The target was a bacterial oxidoreductase, with this sequence: MLSQKWGRTTFDYFTEHAGIGLNAPFAETSEAQFDELMNIQFKGPFFLTQRLLPLLQDGGRILNVSSGLARFALPGYAAYAAMKGAMEVLTRYQAKELGGRGISVNIIAPGAIETDFAAGEVRDNAEVNRHIAAQTALGRVGLPDDIGDAIAALLSDELAWMNAQRVEVSGGMFL

The starting minibinder had this sequence: SRRYREHIREFLDPYGQVGLTLGVLLATFRDNVDEDNEEAEEILEEAIEEFAEAISNLYPDVDKDDVVERARERLRELRDE

Modelled complex:
């Protein structure tokens, strides 16, 4: 009952945009939607990194982006989450192959974040916000600065020995 | 650092999680490629165009040119913070 309401509310948030959109039921995901998600969430990062790799400084750091959706399944996100899962696999291969140059490769997996996006629904709809907060061990929806701080840490010299890791920054969502 | 907070907010707030992907890629490579490298700048500019097109296709109410302009501005400013 609460899980059904949670699933519907979260689904509605991510589906508020018309057109191709970010999500659709697995059985109804269009090829166009799949292609756009593939382009921005997997193919783009894959080949952009490849093109820049000869120019990247030895001892540098690569941070990739996954999602909590690669760990906890929500209806409507199969294509998106699959691309994020692929990025998690790619991260391990990049780390393995680039270690000889002293380059570390990790991946951040954000949870639900309050933004202006989708008319601020997660931020401004108290019912949606409360449902997300209730599923989060730290008791609130994340903020963009929570993710920015985590990215700063993950790219810092202090964490240069952290390699091939998936770091979920979700406040403990869906444990 | 504060520069990552501002940079990430500028991509995450207006474009949600798909914007974060572009924001992190720009931050990663801006910090790890020499700032005077024209080849890297050209590759990043092409990536901005490709990502902006994909974002505007996923979200029809997002103007591609606004994404491009914002990304270019933040790329130029990223190291100054």
């Amino acid at each position: 009952m609460l899980s059904q309401k949670w699933g519907r509310t979260t689904f509605d948030y991510f589906t508020e945009h018309a057109g191709i959109g970010l999500n659709a039921p697995f059985a109804e995901t269009s090829e166009a939607q799949f292609d756009e998600l593939m382009n921005i969430q997997f193919k783009g990062p894959f080949f952009l990194t490849q093109r820049l790799l000869p120019l990247l400084q030895d001892g540098g750091r690569i941070l990739n982006v996954s999602s909590g959706l690669a760990r906890f399944a929500l209806p409507g996100y199969a294509a998106y989450a699959a691309m994020k899962g692929a990025m998690e696999v790619l991260t391990r291969y990049q780390a393995k192959e680039l270690g000889g140059r002293g380059i570390s490769v990790n991946i951040i997996a954000p949870g639900a974040i309050e933004t202006d996006f989708a008319a601020g629904e997660v931020r401004d709809n108290a019912e949606v916000n409360r449902h997300i907060a209730a599923q989060t061990a730290l008791g609130r929806v994340g903020l963009p600065d929570d993710i920015g701080d985590a990215i700063a840490a993950l790219l810092s010299d202090e964490l240069a020995w952290m390699n091939a890791q998936r770091v979920e920054v979700s406040g403990g969502m869906f444990l | 650092s504060r520069r990552y907070r501002e940079h990430i907010r500028e991509f995450l707030d207006p474009y949600g999680q798909v914007g974060l992907t572009l924001g992190v890629l720009l931050a990663t490579f801006r910090d790890n490629v020499d700032e005077d490298n024209e080849e890297a700048e050209e590759i990043l500019e092409e990536a901005i165009e490709e990502f902006a097109e994909a974002i505007s296709n996923l979200y029809p109410d997002v103007d591609k040119d606004d994404v491009v302009e914002r990304a270019r501005e933040r790329l130029r400013e990223l190291r100054d913070e």

Every structure and binding effect described here was predicted by computation, not measured.

We began with D31R, in the binder's second helix, and predicted affinity improved. The aspartate had only grazed the target's Q57. The longer arginine formed a salt bridge with the target's D157, lay against L155 and hydrogen-bonded to its backbone, which apparently outweighed having the target's positive R61 nearby. This design became the template, the best so far, on which further mutations were made.

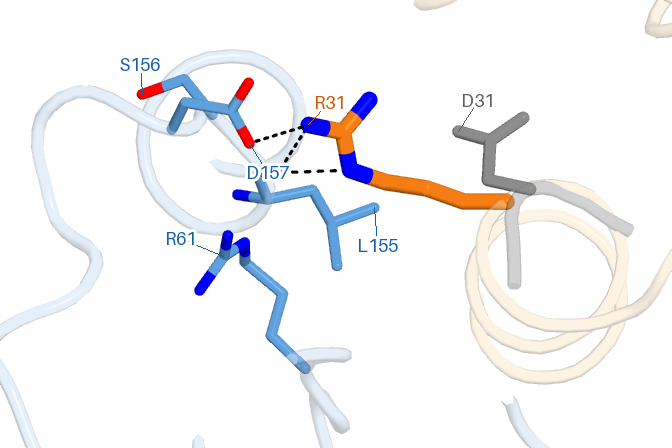
D31R is shown with the old side chain in gray, the new one in orange, and target residues R61, L155, S156 and D157 in blue. Here and below, any dashes link polar atoms that lie close in one sampled model; a bond that most other predictions lack is treated as absent in the text.

Against that template, G16L/A40M/L44K was predicted to be far worse. In the third helix, M40 reached the target's L52 and L55, but K44 gave up the leucine's hold on L52. The new loop leucine, L16, found no lasting partner, and the binder shifted on the target. Putting a charge beside a hydrophobic patch may have been costly, as may losing a flexible glycine.

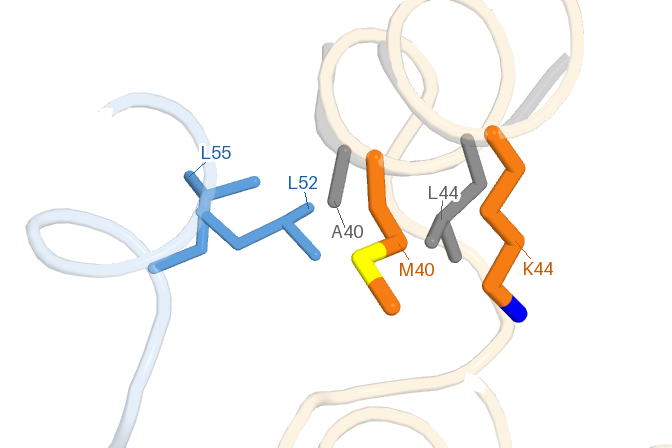
A40M and L44K are shown with target residues L52 and L55.

The computed binding call for D13K, in the first helix, was no change. The aspartate had sat uncomfortably close to the target's D116. Lysine turned that repulsion into a salt bridge, added a backbone hydrogen bond and touched the target's P144, while the binder's I8 lost the target's I147. The attractive new pairing brought no net benefit, so the template stayed.

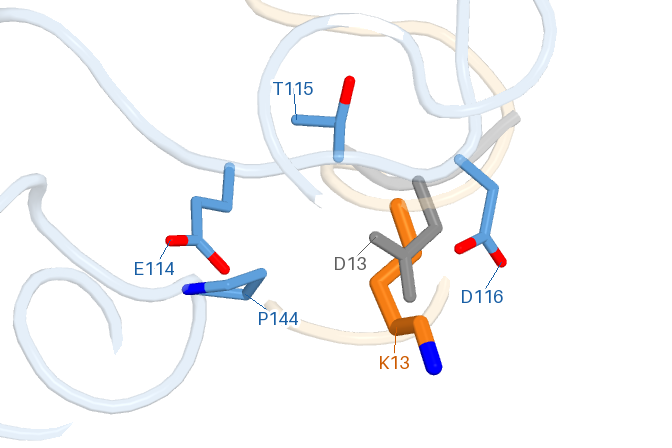
D13K is shown with target residues E114, T115, D116 and P144.

In this binder, E39A did not alter predicted binding. The third-helix glutamate had rested on the target's L55, which alanine hardly reached. That contact seemed dispensable, but we kept the template.

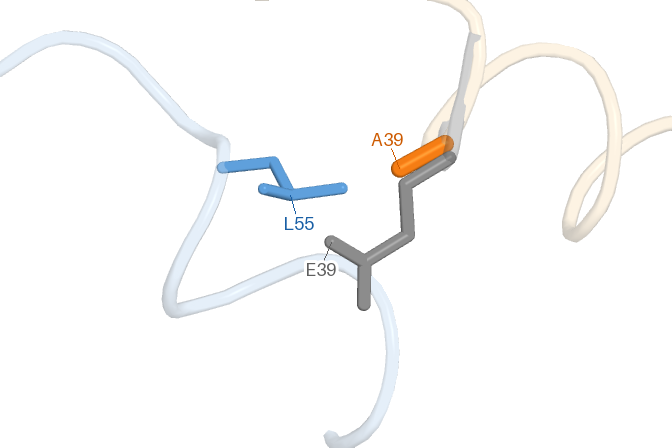
E39A is shown with target residue L55.

The R5F/L12Y/I43E variant was expected to bind far less strongly than the template. In the first helix, F5 traded a salt bridge with the target's D149 for contact with I151, and Y12 left the target's P144 and I147 for I113. In the third, E43 moved off the target's R51 and L52 toward L55. The binder's D13 also lost its backbone bond to the target's F117. With so much disturbed, no single mutation could take the blame.

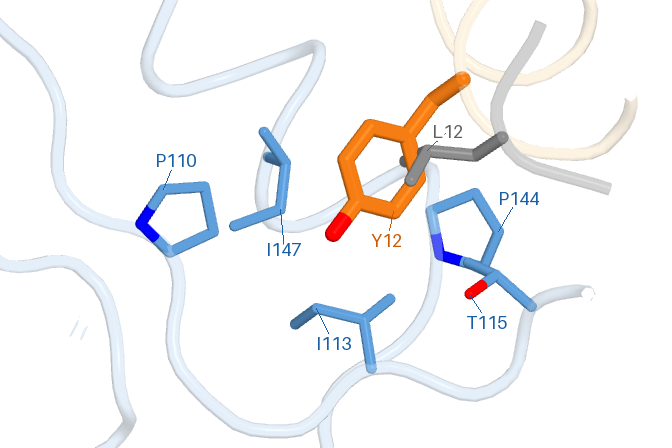
L12Y is shown with target residues P110, I113, T115, P144 and I147.

Next came A27T/E46S, and modelled affinity worsened. Threonine in the second helix only brushed the target's L155, as alanine had. Serine in the third gave up the salt bridge to the target's R51, a plausible cost, although the binder's T28 also lost its hydrogen bond to the backbone of the target's L63.

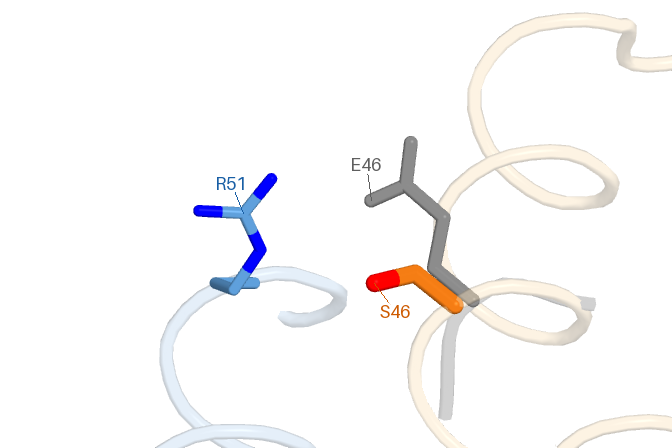
E46S is shown with target residue R51.

Compared with the template, L12E came out far worse in the prediction. Leucine had nestled against the target's T115, P144 and I147, whereas glutamate held on to nothing. Along the same helix, the binder's Y4 and R5 lost contacts too. This lone mutation suggested that a hydrophobic side chain here anchored the first helix.

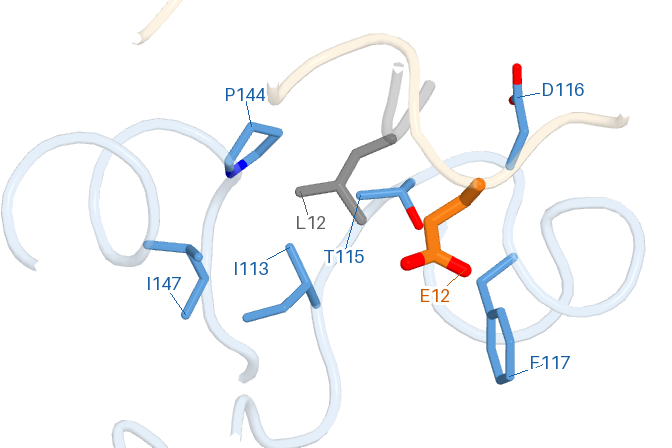
L12E is shown with target residues I113, T115, D116, F117, P144 and I147.

For D13N/A47Y, the predicted call was a gain. Neutral asparagine removed the repulsion with the target's D116 and made backbone hydrogen bonds to both D116 and F117. In the third helix, tyrosine kept alanine's contact with the target's L48 and extended over G44, where glycine leaves room for a ring. The binder's Q17 and Y59 gained backbone bonds as well. Since lysine had also relieved the repulsion without benefit, the tyrosine may have mattered, but this step did not separate the two. Both entered the template.

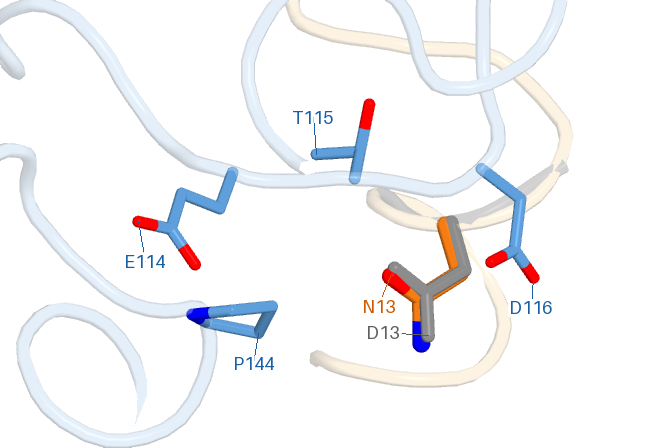
D13N is shown with target residues E114, T115, D116 and P144.

L12F/P14R/Y59D reduced computed binding. F12 kept the leucine's partners and added the target's I113, while loop residue R14, like the proline, scarcely met the target's F117. The clearest loss was in the loop after the third helix. There Y59 had contacted the target's I20, G21, L22 and F117 and bonded to the I20 backbone, and aspartate retained almost none of this. Losing that ring was a likely cause.

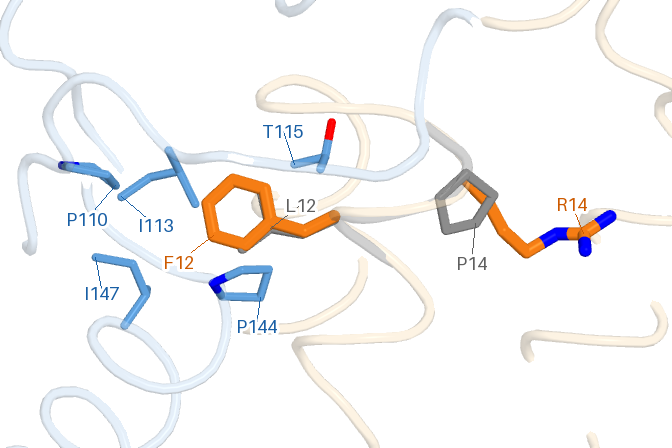
L12F and P14R are shown with target residues P110, I113, T115, P144 and I147.

The T21V/L25Q/N32G variant, altered entirely in the second helix, was predicted to bind more strongly than the template. V21 exchanged hydrogen bonds with the target's Q41 and K84 for packing against V65. Q25 lay on the target's P45 and L48, as leucine had. G32 kept the backbone bond to the target's Q57 but let go of G60 and R61. Perhaps valine suited its nonpolar neighbor, though the contacts did not readily explain the gain. All three mutations were carried forward.

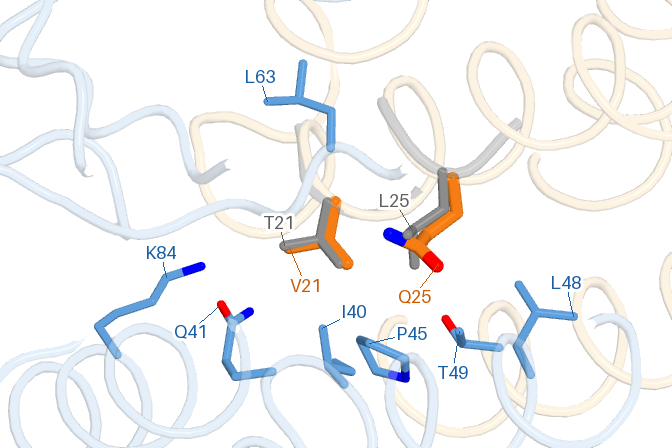
T21V and L25Q are shown with target residues I40, Q41, P45, L48, T49, L63 and K84.

With T28A/F51Q, predicted affinity was maintained. In the second helix, alanine lost threonine's contact with the target's I62, which the binder's F29 picked up. In the third, glutamine replaced packing on the target's I40 with a hydrogen bond to the N39 backbone. These exchanges may have balanced out, and the template stood.

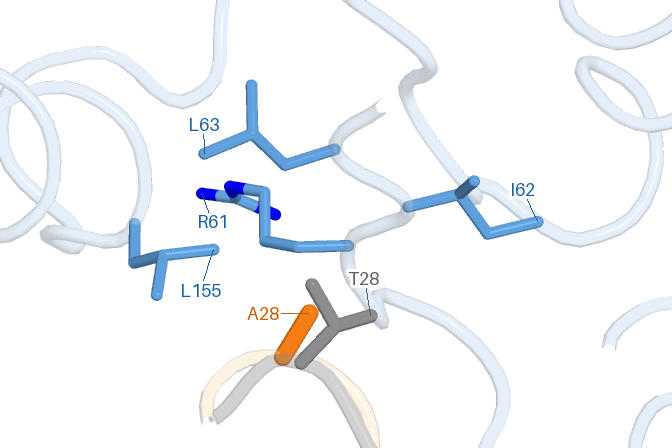
T28A is shown with target residues R61, I62, L63 and L155.

Set beside the template, R9F/Q17M was computed to be worse. F9, in the first helix, touched the target's P144 but gave up the salt bridge to D145. Loop residue M17 leaned on the target's P110, without glutamine's hydrogen bonds to the G19 and G111 backbones. Nonpolar contact seemed a poor substitute at one or both sites.

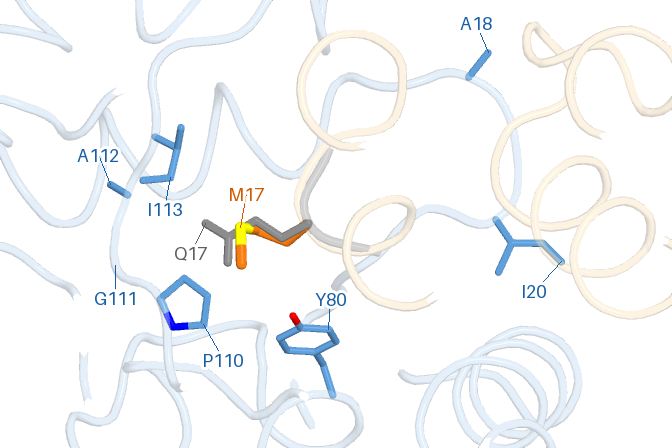
Q17M is shown with target residues A18, I20, Y80, P110, G111, A112 and I113.

The modelled call for R9M/Y47R was a loss. Methionine, like phenylalanine, exchanged the bridge to the target's D145 for contact with P144. R47 still covered the target's G44 and L48 and added a bond to the N39 backbone, but the binder's I55 and L58 lost contacts. The recurring loss of the salt bridge pointed toward R9, though it was never changed alone.

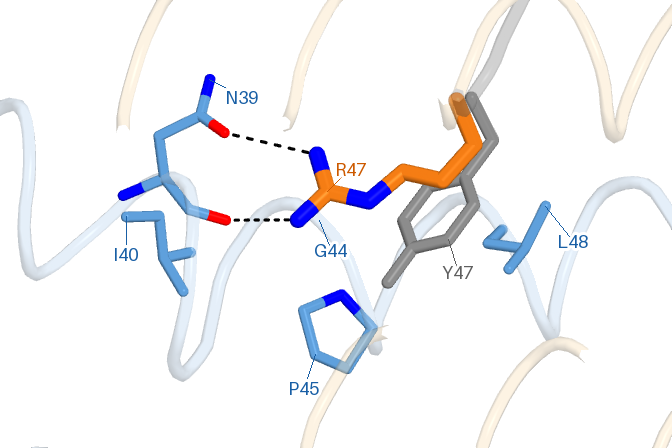
Y47R is shown with target residues N39, I40, G44, P45 and L48.

R31D/Y47A, which restored two starting residues, sharply reduced predicted binding. D31 lost arginine's hold on the target's L155 and D157, and A47 kept the target's L48 but no longer reached G44. This agreed with the first step on the value of R31, while leaving the tyrosine's share unresolved.

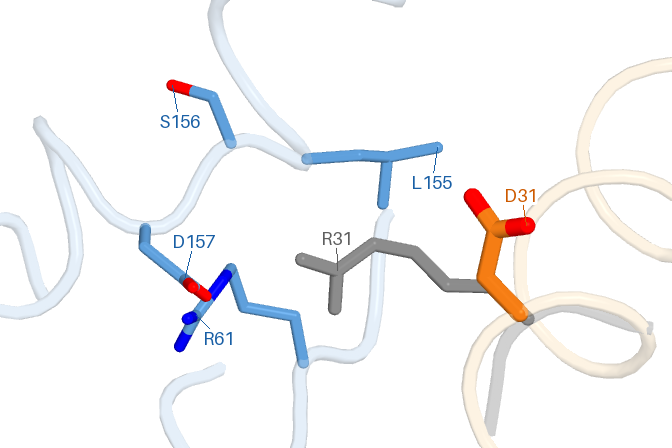
R31D is shown with target residues R61, L155, S156 and D157.

The F51Q/A54S variant was expected to bind about as strongly as the template. Q51 again left the target's I40 for the N39 backbone. One turn along the third helix, serine kept alanine's contact with the target's I40 and added a hydrogen bond to E36. This stretch seemed to tolerate polar side chains without rewarding them, and neither mutation was kept.

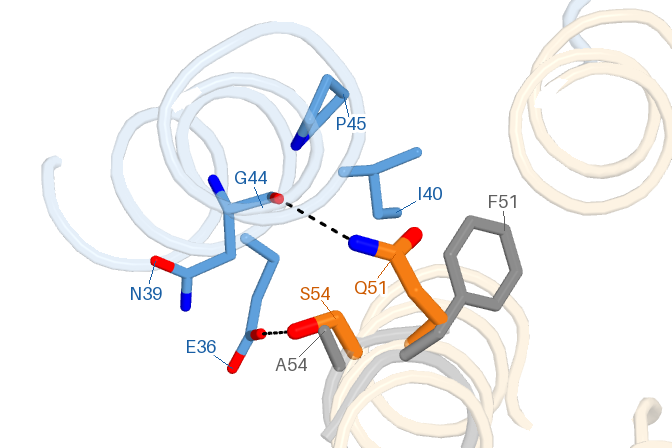
A54S and F51Q are shown with target residues E36, N39, I40, G44 and P45.

The best design therefore carried D13N/T21V/L25Q/D31R/N32G/A47Y. It was predicted to bind far better than the start, with a confidently modelled interface.

Its sequence was: SRRYREHIREFLNPYGQVGLVLGVQLATFRRGVDEDNEEAEEILEEYIEEFAEAISNLYPDVDKDDVVERARERLRELRDE

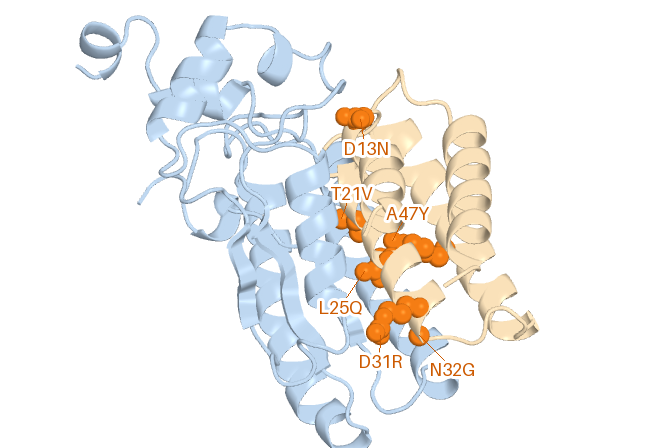
The whole final complex is shown with the target in pale blue, the binder in pale orange, and side chains that differ from the start as orange spheres.

So what did this target want? The predictions most clearly favored a leucine at binder position 12, against the target's T115, P144 and I147, and an arginine at 31, reaching its L155 and D157. A hydrophobic core remained throughout the best designs, with the binder's I8, L20 and V24 on the target's L63, V65, I147 and I151, and the binder's F29, I43 and L44 around its L52.

On evidence from combined mutations, the predictions also favored salt bridges from the binder's R5, R9 and E46 to the target's D149, D145 and R51, a hydrogen-bonding glutamine at 17, and tyrosines at 47 and 59. N13 came as a pair with Y47, and V21, Q25 and G32 as a set. Positions 28, 39, 51 and 54 looked more forgiving. The things to avoid were acidic residues at 12 and 31 and, less certainly, charges in place of hydrophobic contacts at 43, 44 and 59, or nonpolar replacements for the salt bridges.